# Reading a minibinder's interface with a clostridial DUF3848 protein

The starting design is an 88-residue minibinder that lays its first helix, several strands and nearby loops against its target, a DUF3848 domain-containing protein from Clostridia.

Starting design: SPISISEEEGGIVITYSASPPFETEAEVERLAARLYDFARELLDELGDPDDVLDRITVARRVVDGRPVWALTIHFRSGKRLTLRVPAR

Target: MQNEQELRDLLYEKMCNEQENFIEKLKHSTPEEIISASYEKVMRDDILMLFESDFLDAKQIKELLRLEYPLSACYNEWLKNDYSYMDMLRDTVDDFSRELVKESEQAKKKKRNQPER

Backbone model:
Amino acid sequence: MQNEQELRDLLYEKMCNEQENFIEKLKHSTPEEIISASYEKVMRDDILMLFESDFLDAKQIKELLRLEYPLSACYNEWLKNDYSYMDMLRDTVDDFSRELVKESEQAKKKKRNQPER
Amino acid sequence: SPISISEEEGGIVITYSASPPFETEAEVERLAARLYDFARELLDELGDPDDVLDRITVARRVVDGRPVWALTIHFRSGKRLTLRVPAR
């Protein structure tokens, strides 16, 4: 297990199995239990989707592989997050508009420092 | 604990006190549709989900001074199950 891609594939397979076991348990559950778990199921699906890409290095993947339930662990960490989609949009617009202000202020500095006719 | 379970008149309430918040009804309606679709898919393997589930509804509420979104699953029996997620 020295190939970084092999480690990624192993982690993804482990997380997929974890999700399959989660769903299998729900097949033997009451409707109330299924609905109670639906939020977690949907969020775990989104987290699992992240691992379809190469966004982590080998050290991070190895640490996640050491966990008995890496998908559940990632979900529990996500639950601690107090950052919304709208917060992300605000940060994007704020950052971009601040760059525009900086560019405009630099342009005004150059115009002011240019020799008068 | 970020998750608590309580019982209120008419059903079970599951509260996510520390999960990422939602600001708009549109975001919550998309979440509600995903939750409901999963529940229906799984119940369809066991029988007819329309015999068990009636609908899902979304409402914004204030609980203990904190805004929340209440996603309520209405069962054909008249019982309810509500998921509360943070609102902003």

The binder's helix and strands meet a largely helical stretch of the target that includes Pro31, Ile34, Ile35, Tyr39 and Val42. The binder loop from Ser19 to Thr24 and the terminal Arg88 reach a second region, between target Trp78 and Arg90. Nothing here is measured: structures and effects alike are predictions.

Each design below alters the working design, meaning the best-ranked one so far, and is compared with it. All changes are to the binder, and target residues are marked as such.

## 1. Phe75Tyr

Q: How does the design fare with Phe75Tyr, in strand 4?

A: It ranks about the same, so the working design is unchanged. Phenylalanine rests against target Pro31, Glu32 and Ile35, whereas tyrosine keeps only Ile35. Elsewhere, binder Leu43 leaves target Ile34 and Ser19 gains a hydrogen bond to target Tyr39. These shifts may offset one another.

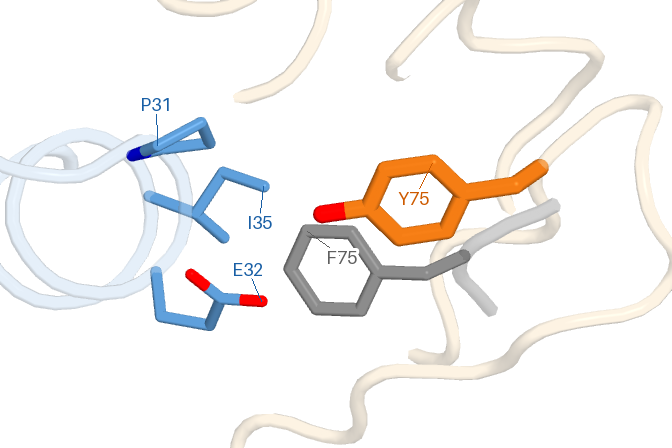
Phe75Tyr, with the old side chain in gray, the new one in orange, and target Pro31, Glu32 and Ile35 in blue. In every panel, a dashed line is a polar contact in that particular model; the text follows the consensus of the predictions, so the two can differ.

## 2. Leu31Gly

Q: What follows from Leu31Gly, in helix 1?

A: The design ranks far worse and is set aside. Leucine lies against target Tyr39, but the glycine variant cannot be placed reliably on the target. Losing that hydrophobic contact is a likely cause, and glycine's flexibility may also loosen the helix.

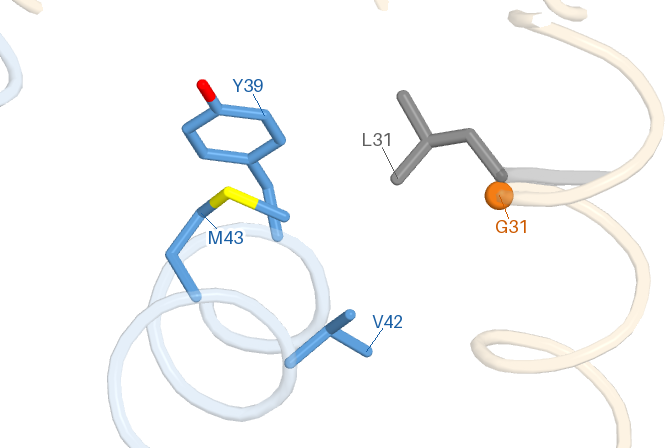
Leu31Gly beside target Tyr39, Val42 and Met43.

## 3. Lys79Asn

Q: Where does Lys79Asn, in strand 5, leave the ranking?

A: It ranks about level, and lysine stays. Lysine forms a salt bridge with target Glu32, while asparagine finds no consistent partner. That particular charge pair therefore seems dispensable.

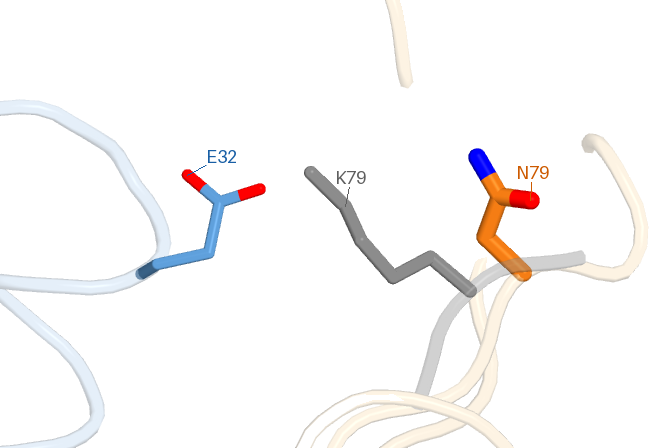
Lys79Asn shown with target Glu32.

## 4. Ala39Gln + Lys79His

Q: What is the effect of Ala39Gln + Lys79His, in helix 1 and strand 5?

A: The pair is expected to reduce affinity and is dropped. Beforehand, alanine grazes target Ile34 and Ile35, and lysine pairs with target Glu32. The new arrangement is too uncertain to read. A long, polar glutamine may suit the two isoleucines poorly, but its effect cannot be separated from the histidine's.

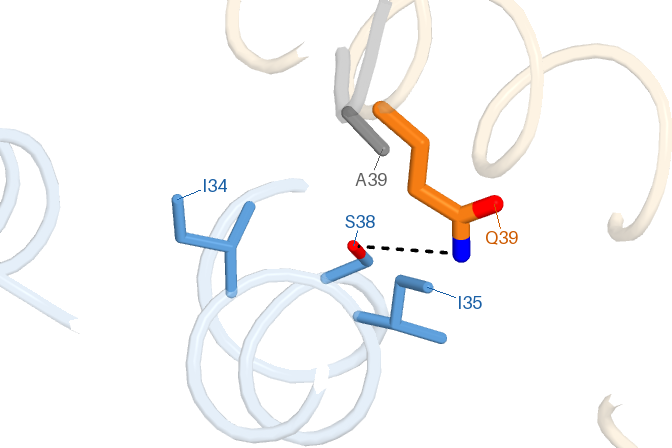
Ala39Gln near target Ile34, Ile35 and Ser38.

## 5. Ser19Gly

Q: How does the loop change Ser19Gly compare?

A: It ranks better and becomes the working design. Both residues make a backbone-to-backbone hydrogen bond with target Leu79, so the contacts do not explain the gain. Glycine can adopt backbone angles that other residues find costly, which might let the loop make this bond with less strain.

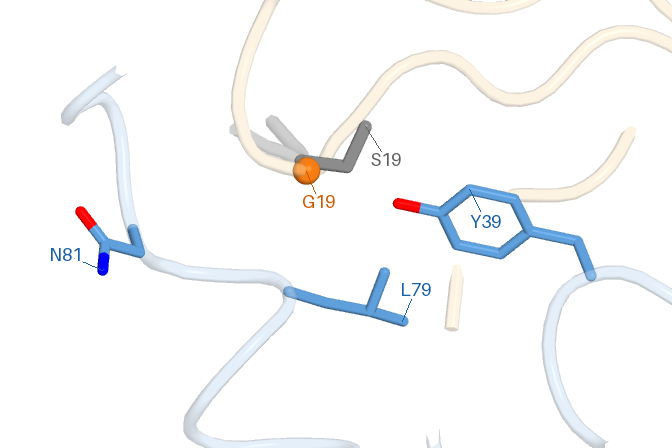
Ser19Gly with target Tyr39, Leu79 and Asn81.

## 6. Ile14Tyr

Q: What does Ile14Tyr do in strand 2?

A: The ranking hardly moves, and isoleucine is retained. Either side chain touches target Ser36. Binder Lys79 gains a salt bridge to target Glu32, while Ile12 and Thr24 lose contacts. The larger ring appears to offer no net advantage.

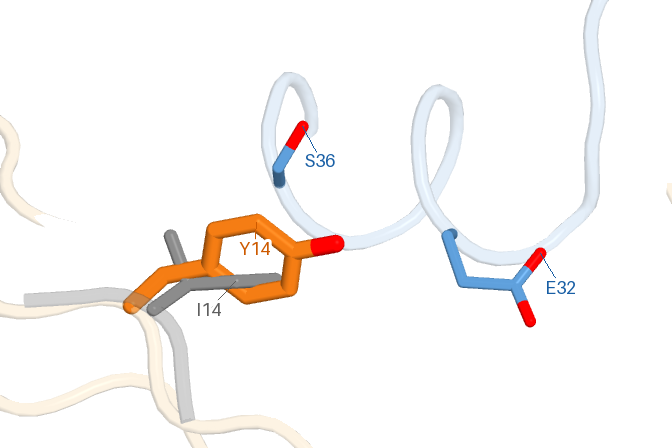
Ile14Tyr next to target Glu32 and Ser36.

## 7. Ala39Val

Q: How does the design rank with Ala39Val, in helix 1?

A: It ranks better, and valine is carried forward. Where alanine only brushes target Ile34 and Ile35, valine settles against both, although binder Leu43 loses touch with target Ile34. A modestly larger nonpolar side chain probably fills spare room here. That reading also fits design 4, whose glutamine is longer and polar.

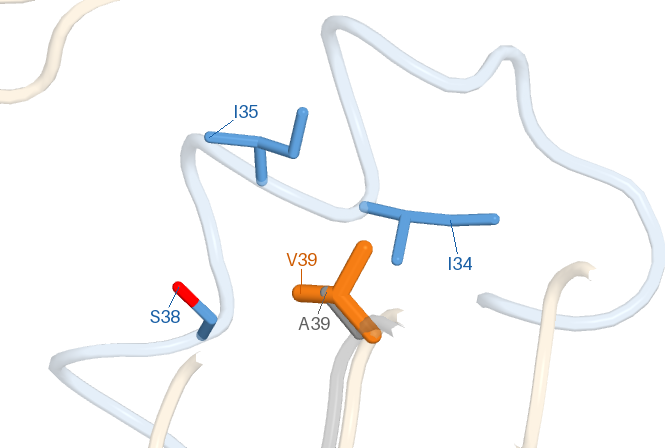
Ala39Val alongside target Ile34, Ile35 and Ser38.

## 8. Arg34Trp

Q: What is predicted for Arg34Trp, also in helix 1?

A: It is expected to reduce affinity sharply, so arginine stays. Arginine touches target Val42, hydrogen-bonds to its backbone and forms a salt bridge with target Asp46. Tryptophan keeps only the nonpolar contact, suggesting that bulk cannot stand in for those polar links.

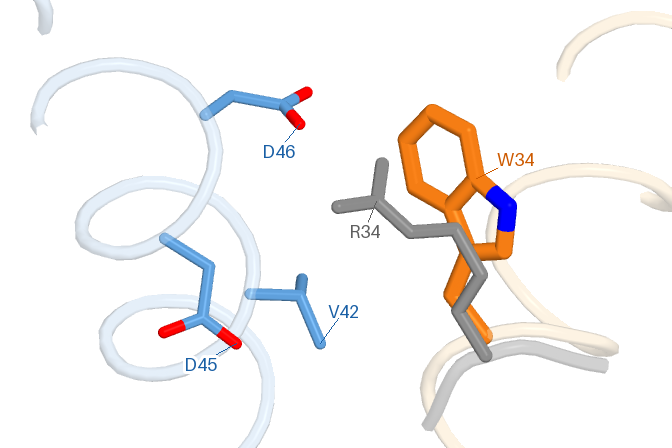
Arg34Trp with target Val42, Asp45 and Asp46.

## 9. Tyr16Val

Q: Where does Tyr16Val, in strand 2, place the design?

A: It ranks far worse and is not kept. Tyrosine leans on target Tyr39 and hydrogen-bonds to the backbone of target Ser36. Valine still reaches target Tyr39 but has neither ring nor hydroxyl, and the bond disappears. A new contact between binder Ala18 and target Leu79 apparently falls short of compensating.

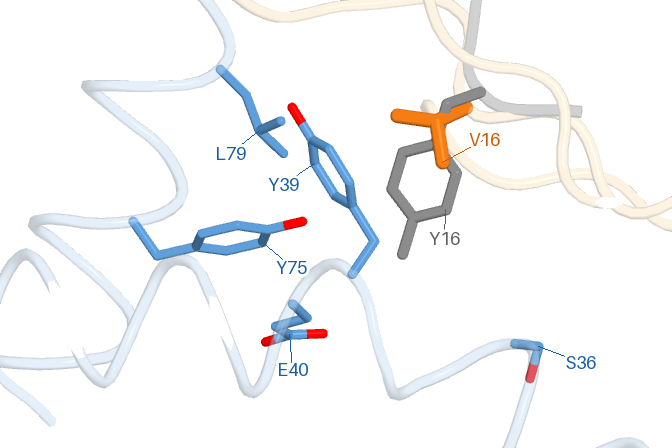
Tyr16Val among target Ser36, Tyr39, Glu40, Tyr75 and Leu79.

## 10. Asp51Ala

Q: What comes of the loop change Asp51Ala?

A: Predicted affinity is essentially unchanged, and the working design keeps aspartate. Both residues touch target Pro31, and binder Lys79 gains a salt bridge with target Glu32. The negative charge at position 51 seems unnecessary for meeting a nonpolar proline.

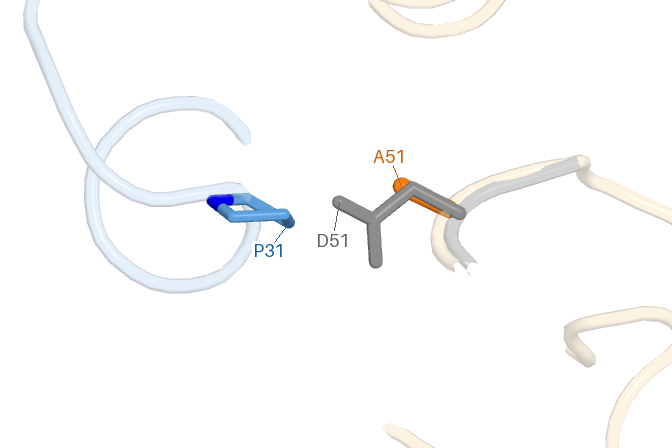
Asp51Ala beside target Pro31.

## 11. Tyr16Phe + Phe75Tyr

Q: How does Tyr16Phe + Phe75Tyr, in strands 2 and 4, turn out?

A: This design ranks worse, and neither change is kept. Phe16 holds on to target Tyr39 but lacks the hydroxyl that bonds to target Ser36. Tyr75 only skims target Pro31 and Ile35, where phenylalanine sits against Ile35, and binder Asp51 loses target Pro31. Phe75Tyr alone is neutral in design 1, which points toward the missing hydrogen bond, though the background sequence differs.

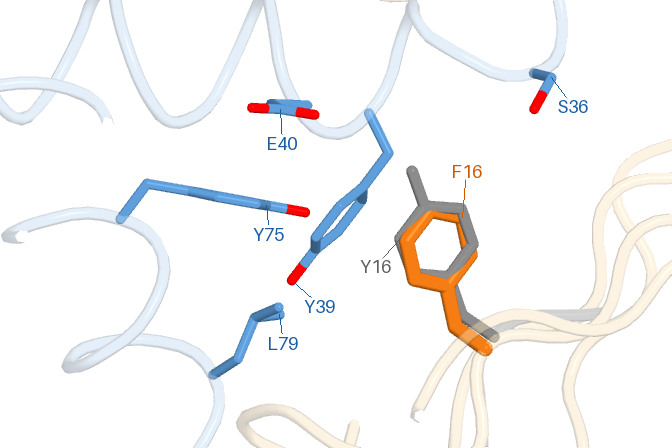
Tyr16Phe with target Ser36, Tyr39, Glu40, Tyr75 and Leu79.

## 12. Glu23Leu

Q: What happens with the loop change Glu23Leu?

A: The change is expected to reduce affinity, so glutamate remains. Glutamate touches target Met86 and forms a salt bridge with target Arg90, despite the like charge of target Asp87 nearby. Leucine meets target Met88 instead, and binder Pro21 and Arg88 lose contacts with target Asp82. The salt bridge may help hold this whole region in place.

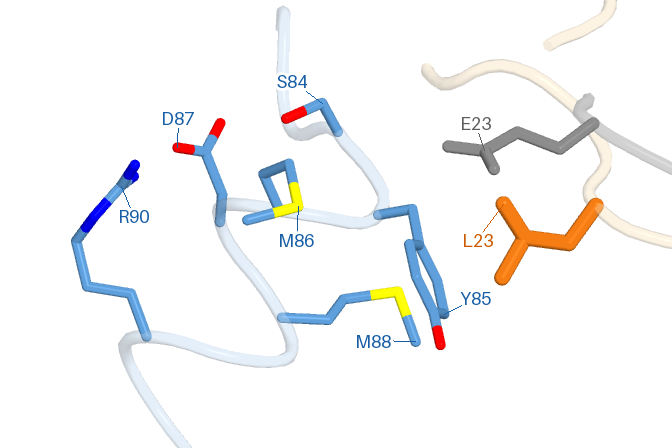
Glu23Leu near target Met86, Asp87, Met88 and Arg90.

## 13. Leu46Gln + Leu81Arg

Q: What is the result of Leu46Gln + Leu81Arg, in helix 1 and strand 5?

A: The pair is expected to enhance affinity, and both changes enter the working design. Leu46 simply touches target Lys27, whereas glutamine hydrogen-bonds to the backbone of target Lys27 and Ser29. Arg81 preserves leucine's contacts with target Glu32 and Ile35 and adds a salt bridge to that glutamate, as its long carbon chain and charged tip allow. Either change, or both, could account for the gain.

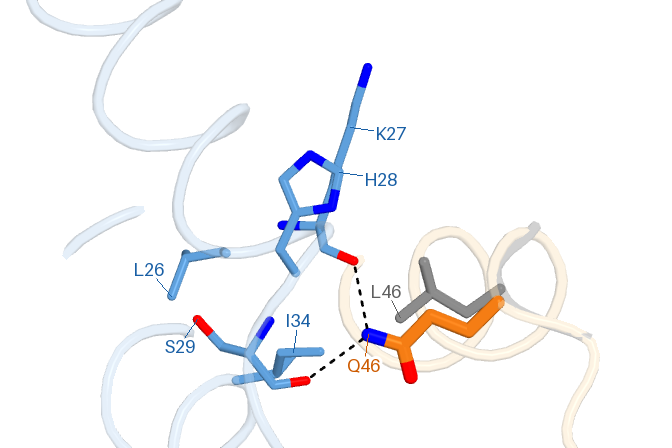
Leu46Gln with target Leu26, Lys27, His28, Ser29 and Ile34.

## 14. Glu23Phe

Q: How does the design respond to Glu23Phe?

A: It ranks worse and is set aside. In the current working design, this loop glutamate hydrogen-bonds to target Ser84 as well as meeting target Met86 and Arg90. Phenylalanine trades these for target Tyr85 and Met88, while binder Arg88 loses its links to target Asp82 and Asp87. The new hydrophobic contacts seem a poor exchange for the polar network.

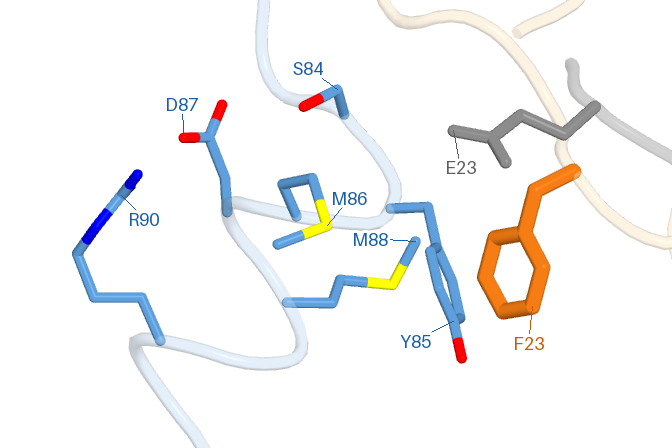
Glu23Phe beside target Ser84, Tyr85, Met86, Met88 and Arg90.

## 15. Ile73Val

Q: What is the outcome of Ile73Val, in strand 4?

A: The design ranks far worse, and isoleucine stays. Isoleucine presses against target Ile35, while the valine variant has no dependable modelled placement. Valine is just one carbon smaller, so the fit may be exacting, either against the target or within the binder's own fold.

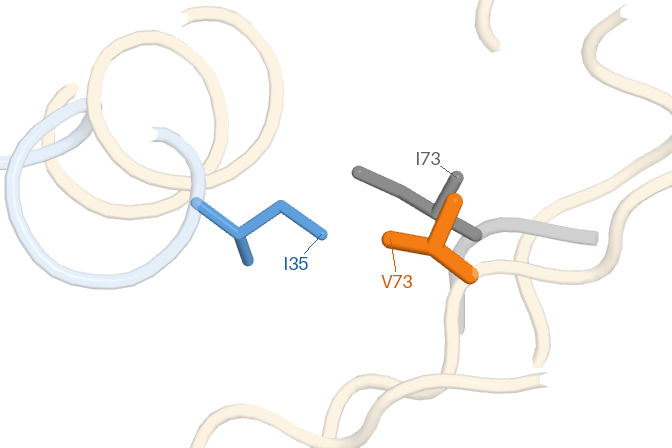
Ile73Val, with the variant overlaid on the earlier design's pose, beside target Ile35.

## 16. Glu23Leu

Q: How does Glu23Leu fare with Gln46 and Arg81 now present?

A: Once again it ranks worse and is dropped. Leucine touches target Tyr85 in place of target Ser84, Met86 and Arg90, and binder Pro21 and Arg88 lose contacts with target Asp82. Every hydrophobic replacement tried here gives up the salt bridge, which supports a role for glutamate's charge.

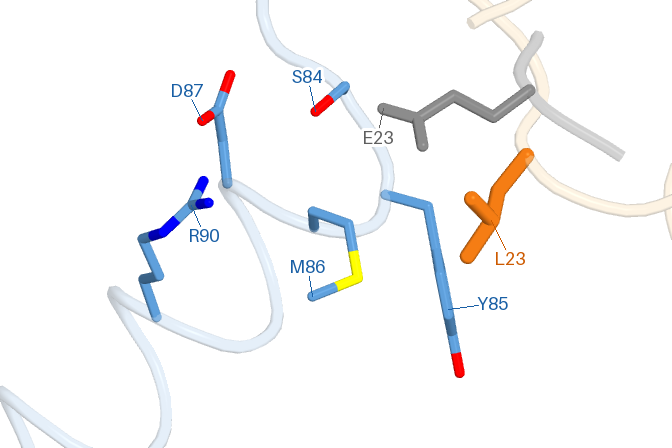
Glu23Leu with target Ser84, Tyr85, Met86, Asp87 and Arg90.

## 17. Leu43Phe + Arg88Leu

Q: What does Leu43Phe + Arg88Leu do, in helix 1 and at the chain's end?

A: The pair is expected to reduce affinity greatly and is not adopted. Phe43 extends leucine's contact with target Pro31 to target Ile34 and Ile35. Leu88 merely grazes target Ser84, giving up arginine's hydrogen bond to the target Asp82 backbone and its salt bridge with target Asp87. Crowding by the ring, the lost polar links, or both may be responsible.

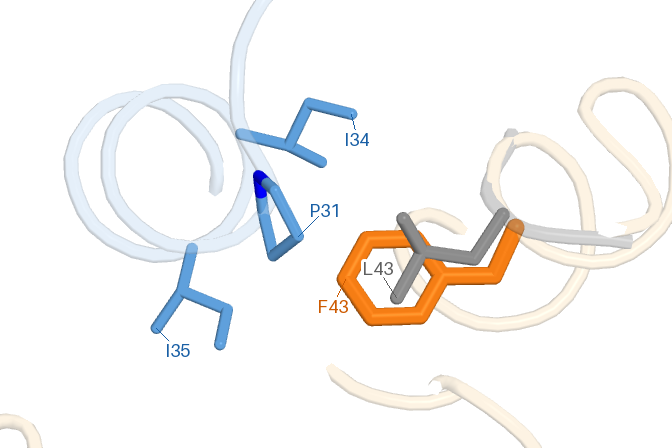
Leu43Phe next to target Pro31, Ile34 and Ile35.

## 18. Leu43Tyr

Q: Where does Leu43Tyr, in helix 1, rank?

A: It ranks far worse, so leucine is kept. Tyrosine touches target Pro31 just as leucine does, but binder Asp51 loses that proline and Phe75 loses target Ile35. A bulky ring may push neighbouring residues off the target, which would also be consistent with design 17.

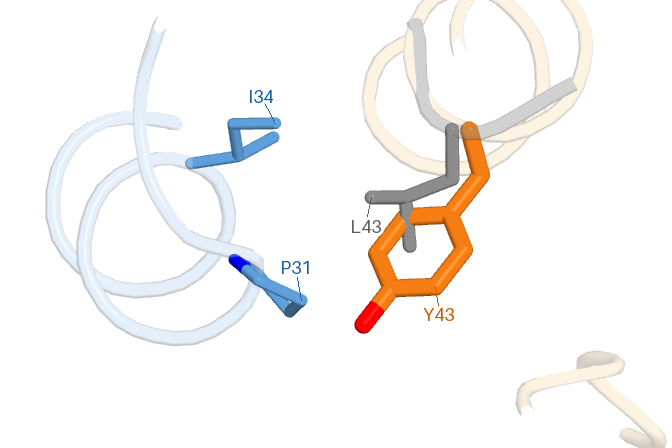
Leu43Tyr shown with target Pro31 and Ile34.

## The best-ranked design

Design 13 is the best overall and ranks far better than the start. It carries Ser19Gly + Ala39Val + Leu46Gln + Leu81Arg, and its interface is predicted with confidence.

Final sequence: SPISISEEEGGIVITYSAGPPFETEAEVERLAARLYDFVRELLDEQGDPDDVLDRITVARRVVDGRPVWALTIHFRSGKRRTLRVPAR

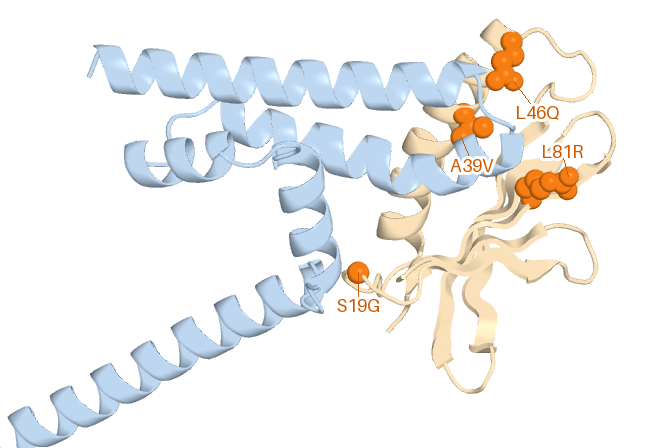
The whole final complex, with the target in pale blue, the binder in pale orange and the side chains that differ from the start as orange spheres.

## What this target wants from a binder

The predictions favor closely fitted, nonpolar side chains over target Pro31, Ile34, Ile35 and Tyr39. On the binder, these are leucine at 31 and 43, valine at 39 and isoleucine at 73. Size appears to matter in both directions, since valine outranks alanine at 39 while tyrosine ranks far below leucine at 43.

Around that patch, they favor specific polar partners: Tyr16 for the backbone of target Ser36, Arg34 for target Asp46, and Glu23 for target Ser84 and Arg90. Glycine is preferred to serine at 19. Gln46 and Arg81 are favored as a pair, reaching the target backbone and target Glu32 respectively. Arg88 may help too, though it is never changed alone. Binder positions 14, 51, 75 and 79 tolerate the single changes tried.

The predictions argue against shrinking binder residues 16, 31 or 73, placing an aromatic ring at 43, and exchanging the charged side chains at 23 and 34 for hydrophobic ones.